The surface this antibody Fv covers on human PPT2, a lysosomal thioesterase, is a patch of helices and connecting loops that mixes aromatic and aliphatic side chains with a few charged ones.

Target sequence: SYKPVIVVHGLFDSSYSFRHLLEYINETHPGTVVTVLDLFDGRESLRPLWEQVQGFREAVVPIMAKAPQGVHLICYSQGGLVCRALLSVMDDHNVDSFISLSSPQMGQYGDTDYLKWLFPTSMRSNLYRICYSPWGQEFSICNYWHDPHHDDLYLNASSFLALINGERDHPNATVWRKNFLRVGHLVLIGGPDDGVITPWQSSFFGFYDANETVLEMEEQLVYLRDSFGLKTLLARGAIVRCPMAGISHTAWHSNRTLYETCIEPWLS

Starting Fv: VH: QVQLVQSGAEVKKPGSSVKVSCKASGYTFSSYAISWVRQAPGQGLEYLGYIIPIFEWTNYNEKFKGRVTITADKSTSTAYMELSSLRSEDTAVYYCARYDLDEYGGYEMDVWGQGTMVTVSS VL: DVVMTQSPLSLPVTLGQPASISCRSSQSLVWRDGNTYLNWFQQRPGQSPRRLIYKVSDRDSGVPDRFSGSGSGTDFTLKISRVEAEDVGVYYCMQDTHKPFTFGQGTKLEIK

The two are predicted to dock like this:
């Protein structure tokens, strides 16, 4: 029988968004127990990411306990950051495949469709003023906002991303790395036509330098220092990169070709 | 010449609600957070919540759970605070305040409205 | 909630003499960016509060240099080097490091 699959949604999202993904899993892996977690839906997805991690942790514990052979995680957009933090804080997780579906793993430096509607010009150069304050860190978007032109503020103010990436010293860094390394596979999915994740290479742990030139995963300091285990996972052959062009941000979980190519092989 | 001008005094009965307005001028409204603070007669200051109008994000003091709603209308540069299920202990002067977004990170209250007296009596 | 405790609550001062107001927080106000978000407000009789000091020691625009703030961690002080008649009012410390934001009880400054 197939391992259970747990699905974690993204910003302004809900469990309904994954109906097509559920259909694909049922067709290719009949009998698989799939749980789409119905927590922090809609505007509740703006709550601080550590609150979301705690709530999702409580929901996954009984699912993992019932499946001692392991589970898979499929985590979309903001949900991929929730899942990565889960894997770091849980010393007893049994996740085989962590499938990160167009998630801003190294952060976000771009306007969402919502922000574009509100402001005719880009707000990305000014958002650091809101996000890198105690007031802004109460909102999930600001927990992973990563302004490459204000890296000092990011490193000091981020309550979430700088911590789970090991970019700021903290007492749990060694334990979080050990826990994260228990994952069997890290499957990274994203592409250049996403339109929301900025830079799109954030889904593959790439990100801008100060000149907005994208440095790939292997050029990132967090990789080179192996801060949370990326270098170890890559050396172990546990990182799968599955880029796909032509898919917009809202279509990753409803594209059959993407599912068959990037997701299906990892749902053992 | 940054100004926050609030609506006039109100007298309300217990169980009703009040909506206080705060009209901003002299700056770009959507770029600054607006908070609400109250002061009961002879008492100190108490925080109610804030809105970040650029995102329409709100944060509330949980003491007022379910009774306070803060909104903003960017087209009129006006913030609103509505307090429901009024009690006699809600009698206070209600202030709006603008928080300056420090260029290098931080919110700091720098401009206050004139206050709106809300009296709750039977 | 972070409790902000001011001392004294009433401060009679002779005109032209210094005044000092203490504020203590129940938790450190140092935020992870290294800044300490401790503020001082003045409320003159019948007026709205006015910010004097932010980030412990930074004076707001238009605030006379006779006002100064100091402190760190959990212990903070507002000083007025020479009290003037216009300084009469209530002074509040306020923290916005931790939610909910909280104020001290206030210190009423009066001229003897």

The structures and binding effects here all came from prediction, not measurement. Numbering is sequential along each chain, and binder residues are marked heavy or light. Each trial was built on the incumbent, the best design up to that point.

## Trial 1

With heavy Gly106→Ala + light Trp31→Thr, the Fv was predicted to grip the target worse. The mutations added a methyl group in CDR-H3 and removed a large ring from CDR-L1. Neither design could be placed reliably on the target, so contacts offered no explanation. The start remained the incumbent.

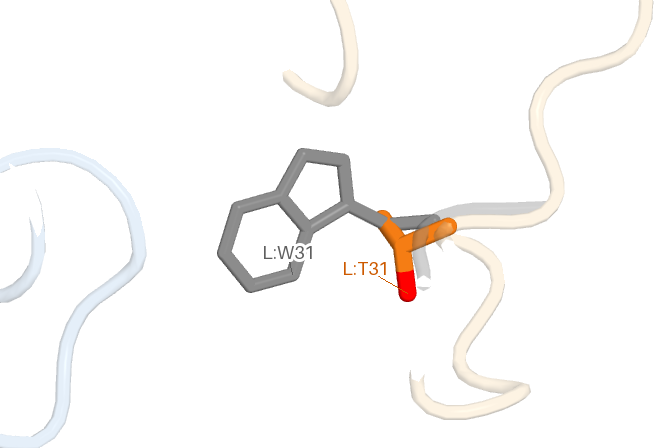
Light Trp31→Thr with the old binder laid onto the new pose, old side chain gray and new orange; target residues, blue in other close-ups, are too distant to appear. Throughout, dashed lines are the polar contacts of just the one model drawn; the description keeps to bonds found in a majority of the models.

## Trial 2

Heavy Trp57→Tyr made the Fv bind worse in the prediction and was dropped. With this smaller aromatic in CDR-H2, the binding mode stayed too uncertain to interpret.

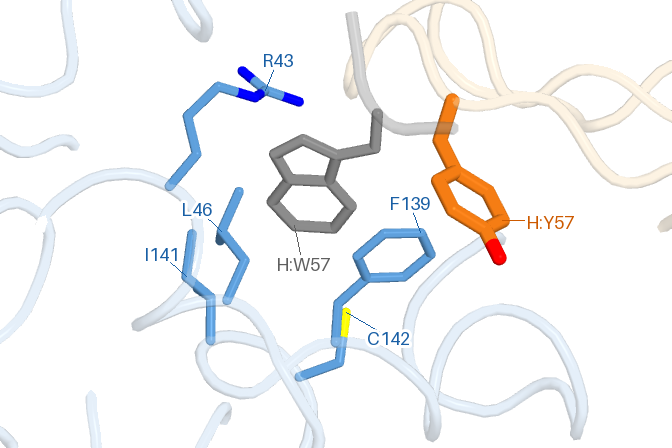
Heavy Trp57→Tyr beside target Arg43, Leu46, Phe139, Ile141 and Cys142.

## Trial 3

Against the incumbent, heavy Trp57→Tyr + heavy Gly106→Ser was predicted to give a probably poorer binder. Adding a CDR-H3 serine to the CDR-H2 tyrosine still yielded no trustworthy complex, and the start stayed.

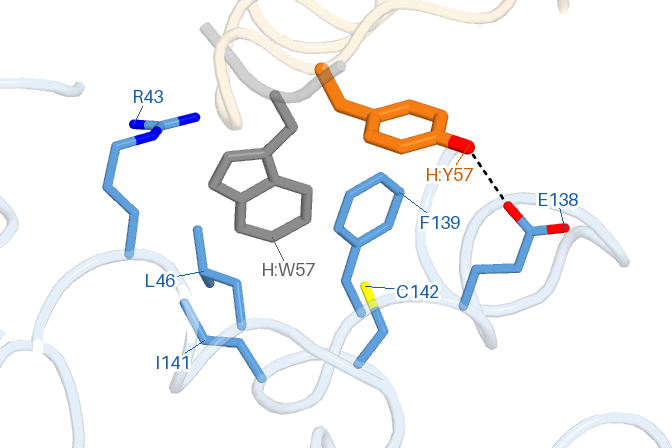
Heavy Trp57→Tyr with target residues including Arg43, Glu138 and Phe139.

## Trial 4

The change was heavy Tyr99→Val + heavy Gly106→Ser, and the computed hold was tighter. The Fv now settled into a definite position, with heavy Val99 of CDR-H3 against target Trp135, while heavy Ser106 made no consistent contact. Valine may have left room for the target's indole that tyrosine did not, although neither mutation was tested alone. Both were carried forward.

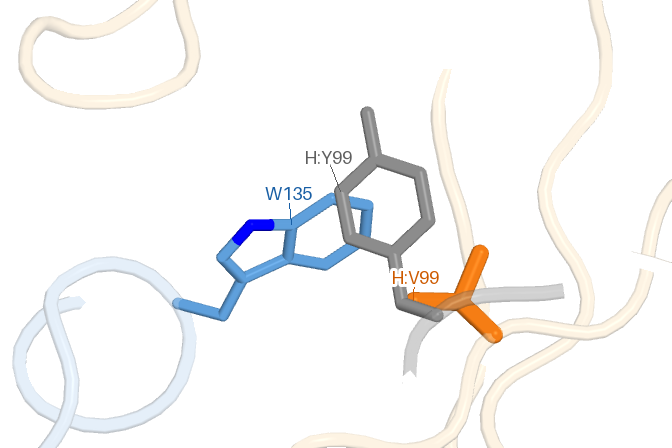
Heavy Tyr99→Val beside target Trp135.

## Trial 5

Next came heavy Phe55→Met, which hurt predicted binding badly. This CDR-H2 phenylalanine had rested on target Met123 and Leu127, and with methionine the Fv had no reliable placement. Methionine is also hydrophobic, so the patch probably needed the ring's rigid, flat shape too. The phenylalanine stayed.

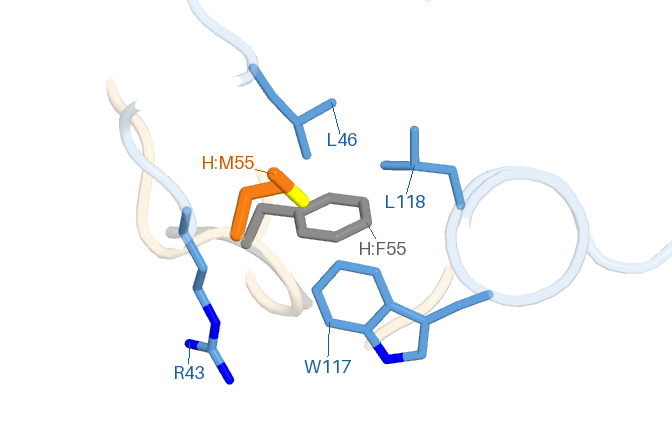
Heavy Phe55→Met, old binder laid onto the new pose, with target Arg43, Leu46, Trp117 and Leu118.

## Trial 6

With heavy Asp102→Asn, the modelled grip was far worse, and the incumbent stood. The CDR-H3 aspartate had only grazed target Arg129, yet its neutral counterpart left the binding mode uncertain. So slight a contact did not explain the loss. The charge may have attracted the arginine from a distance or helped shape the loop.

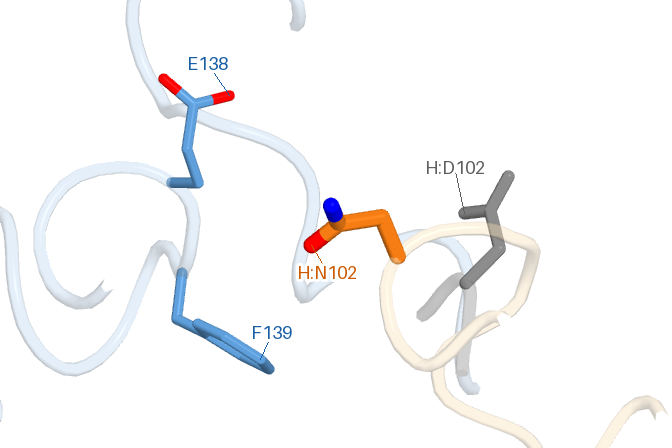
Heavy Asp102→Asn, old binder laid onto the new pose, with target Glu138 and Phe139.

## Trial 7

Heavy Glu103→Tyr made essentially no difference to predicted binding. The CDR-H3 glutamate had brushed target Tyr128 and Leu153. Tyrosine lay against target Arg129 and Leu153 and formed a backbone-to-backbone hydrogen bond with that arginine. Among shifts elsewhere, heavy Glu56 lost its salt bridge to target Arg43, so gains and losses may have cancelled. The mutation was not kept.

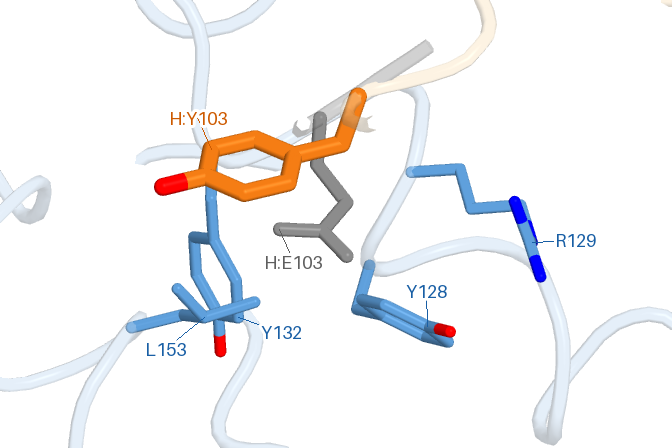
Heavy Glu103→Tyr among target Tyr128, Arg129, Tyr132 and Leu153.

## Trial 8

Against the incumbent, heavy Trp57→Ala + heavy Leu101→Phe was predicted to give a better binder. In CDR-H2, tryptophan had covered target Leu46, Phe139, Ile141 and Cys142. Alanine kept only Phe139, while heavy Phe55 left target Met123 and took over Ile141 and Cys142. In CDR-H3, heavy Phe101 retained leucine's contacts with target Ile130 and Trp135 and added Arg129 and Ser133.

Shrinking one residue plausibly made room for a neighbouring ring, while enlarging the other extended the packing. Their contributions were not separated, and both entered the incumbent.

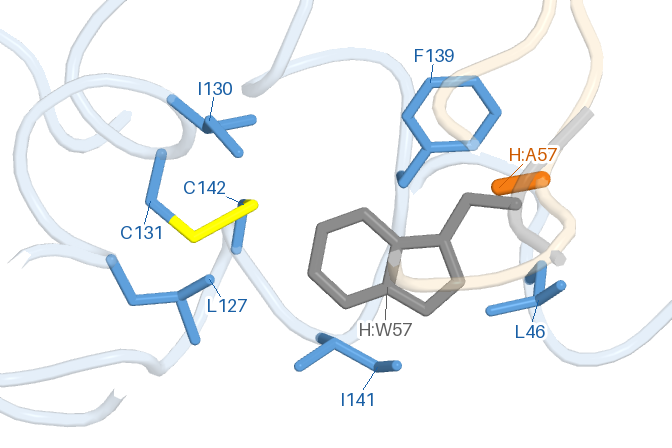
Heavy Trp57→Ala with target residues including Leu46, Phe139, Ile141 and Cys142.

## Trial 9

The change was heavy Ile54→Val + heavy Glu103→Asp, and the computed hold was about the same. In CDR-H2, valine kept target Phe119 but no longer reached Met123 or Leu127. In CDR-H3, aspartate preserved the hydrogen bond that glutamate by then made to target Tyr128. Shortening both side chains seemed tolerable, but the incumbent stayed.

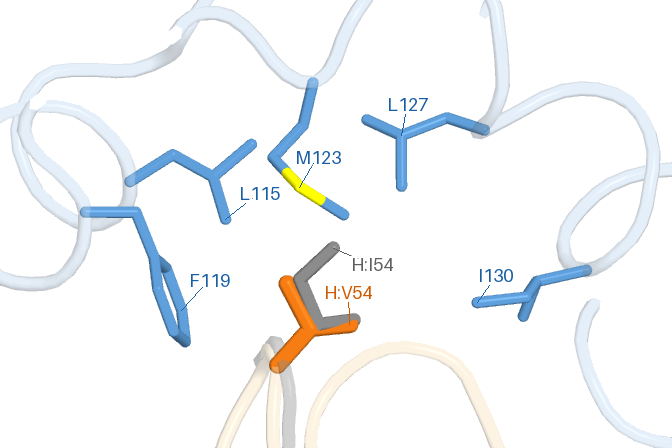
Heavy Ile54→Val with target residues including Phe119, Met123 and Leu127.

## Trial 10

Next was heavy Thr58→Tyr + heavy Glu108→Ser + light Arg32→Val, which hurt predicted binding. Heavy position 58 in CDR-H2 only skimmed target Phe139 either way, and heavy Ser108 in CDR-H3 scarcely reached target Trp135. In CDR-L1, valine still touched target Ala157 but lost arginine's hydrogen bond to its backbone and the contact with target Ser159. Light Lys99 also lost its salt bridge to target Glu138. These losses may have outweighed any relief from removing a positive charge near target Arg168. None of the three was kept.

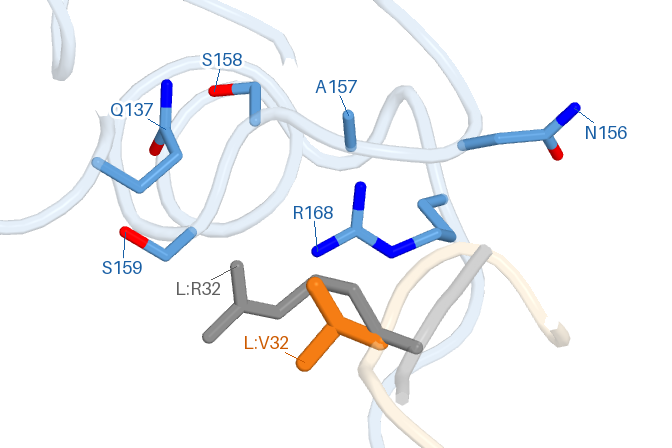
Light Arg32→Val with target residues including Ala157, Ser159 and Arg168.

## Trial 11

With heavy Ser35→Tyr + heavy Phe55→Ile + heavy Glu108→Ala, the Fv was predicted to grip far worse. Heavy Ser35 in CDR-H1 had touched target Trp135, heavy Phe55 had lain on target Leu127, Cys131, Ile141 and Cys142, and heavy Glu108 had lacked a steady partner. The variant had no dependable pose and was discarded. Losing the ring was a likely cause, given trial 5, but crowding by the new tyrosine could also have contributed.

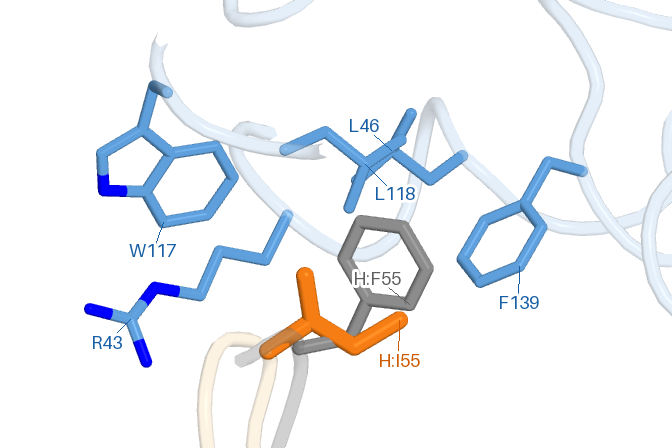
Heavy Phe55→Ile, old binder laid onto the new pose, with target Arg43, Leu46, Trp117, Leu118 and Phe139.

## Trial 12

Heavy Thr58→Ala + heavy Glu108→Pro + light Asp96→Ser made the Fv bind far better in the prediction. Proline pressed against target Trp135, where glutamate had made no lasting contact. Light Ser96 in CDR-L3 stayed against the same indole but gave up aspartate's hydrogen bond to it. Heavy position 58 still only grazed target Phe139, while heavy Asn59 gained a hydrogen bond to target Glu138.

Removing two carboxylates and adding a nonpolar ring probably made a better pocket for the tryptophan, since burying charge is costly. No mutation was isolated, and all three were carried forward.

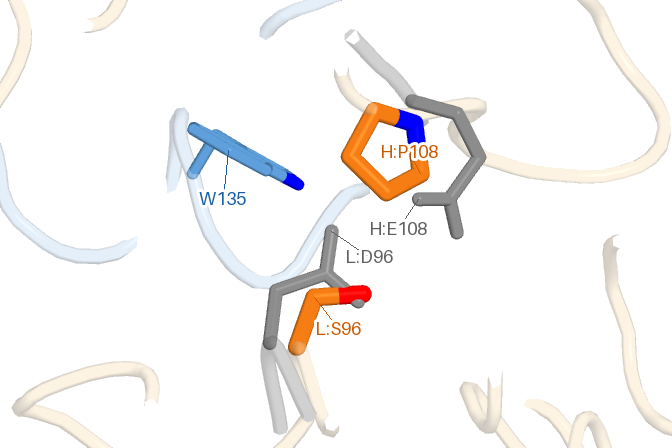
Light Asp96→Ser + heavy Glu108→Pro around target Trp135.

## Trial 13

Against the incumbent, heavy Ser30→Gly + light Tyr37→Phe left predicted binding roughly unchanged. Heavy position 30 in CDR-H1 hardly met target Ile130 in either form. In CDR-L1, both rings sat on target Pro134, suggesting that the hydroxyl mattered little. Light Lys99 lost its polar contacts with target Pro134 and Glu138 at no evident net cost. The incumbent stayed.

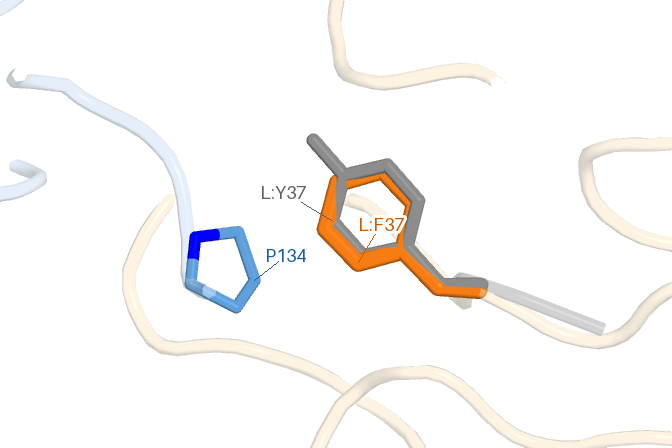
Light Tyr37→Phe beside target Pro134.

## Trial 14

The change was heavy Ala57→Val + heavy Val99→Tyr, and the computed hold was far looser. Alanine had contacted target Phe139 and valine target Trp135. With both enlarged, the Fv could no longer be placed with confidence, and the pair was rejected. Crowding seemed plausible, as every design with heavy Tyr99 lacked a settled pose, but heavy Val57 may have shared the blame.

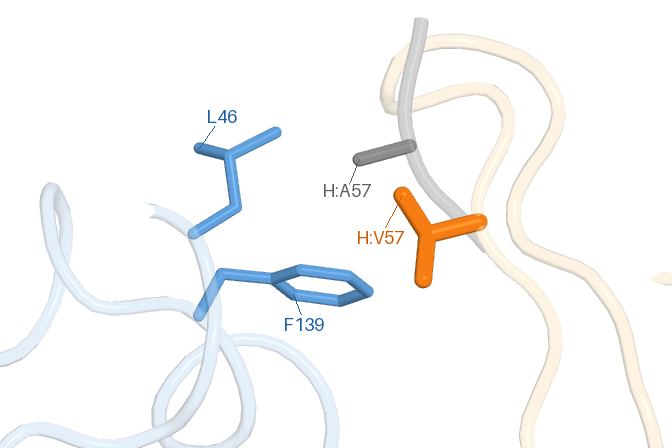
Heavy Ala57→Val beside target Leu46 and Phe139.

## The overall best and what the target wants

The design from trial 12 ranked best, with far better predicted binding than the start and a confidently modelled interface. It carried heavy Trp57→Ala + Thr58→Ala + Tyr99→Val + Leu101→Phe + Gly106→Ser + Glu108→Pro, together with light Asp96→Ser.

Final Fv: VH: QVQLVQSGAEVKKPGSSVKVSCKASGYTFSSYAISWVRQAPGQGLEYLGYIIPIFEAANYNEKFKGRVTITADKSTSTAYMELSSLRSEDTAVYYCARVDFDEYGSYPMDVWGQGTMVTVSS VL: DVVMTQSPLSLPVTLGQPASISCRSSQSLVWRDGNTYLNWFQQRPGQSPRRLIYKVSDRDSGVPDRFSGSGSGTDFTLKISRVEAEDVGVYYCMQSTHKPFTFGQGTKLEIK

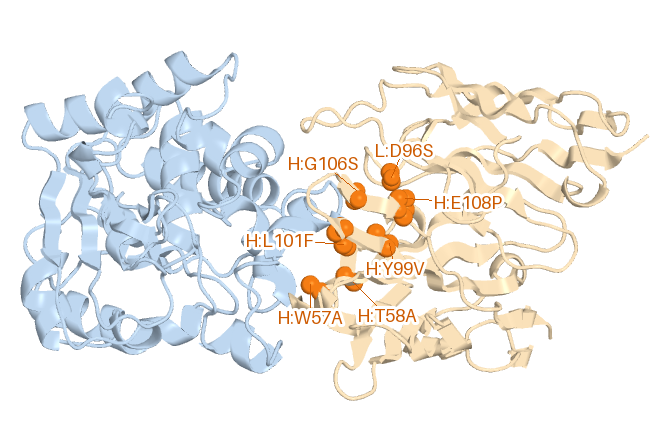
The final complex, target pale blue and binder pale orange, with side chains that differ from the start as orange spheres.

The predictions favored an uncharged pocket around target Trp135. It combined compact residues (heavy Val99, heavy Pro108 and light Ser96) with aromatic walls (heavy Tyr50, heavy Phe101 and light Phe101), and in this design heavy Ser106 supplied a hydrogen bond.

On the hydrophobic patch around target Leu127 and Phe139, they favored a ring at heavy 55, aliphatic residues at heavy 52 and 54, and a small heavy 57, at least alongside heavy Phe101. Light Trp31 and light Tyr37 provided aromatic cover for target Pro134. Polar links completed the interface: heavy Glu56 to target Arg43, heavy Asn59 and light Lys99 to target Glu138, and light Arg32 to the backbone of target Ala157.

The predictions argued against replacing heavy Phe55 or neutralizing heavy Asp102. Less directly, from combined mutations, they disfavored tyrosine at heavy 35 or 99, acids at heavy 108 and light 96, and losing light Arg32. The substitutions tried at heavy 30, 54 and 103 and light 37 offered no clear predicted gain.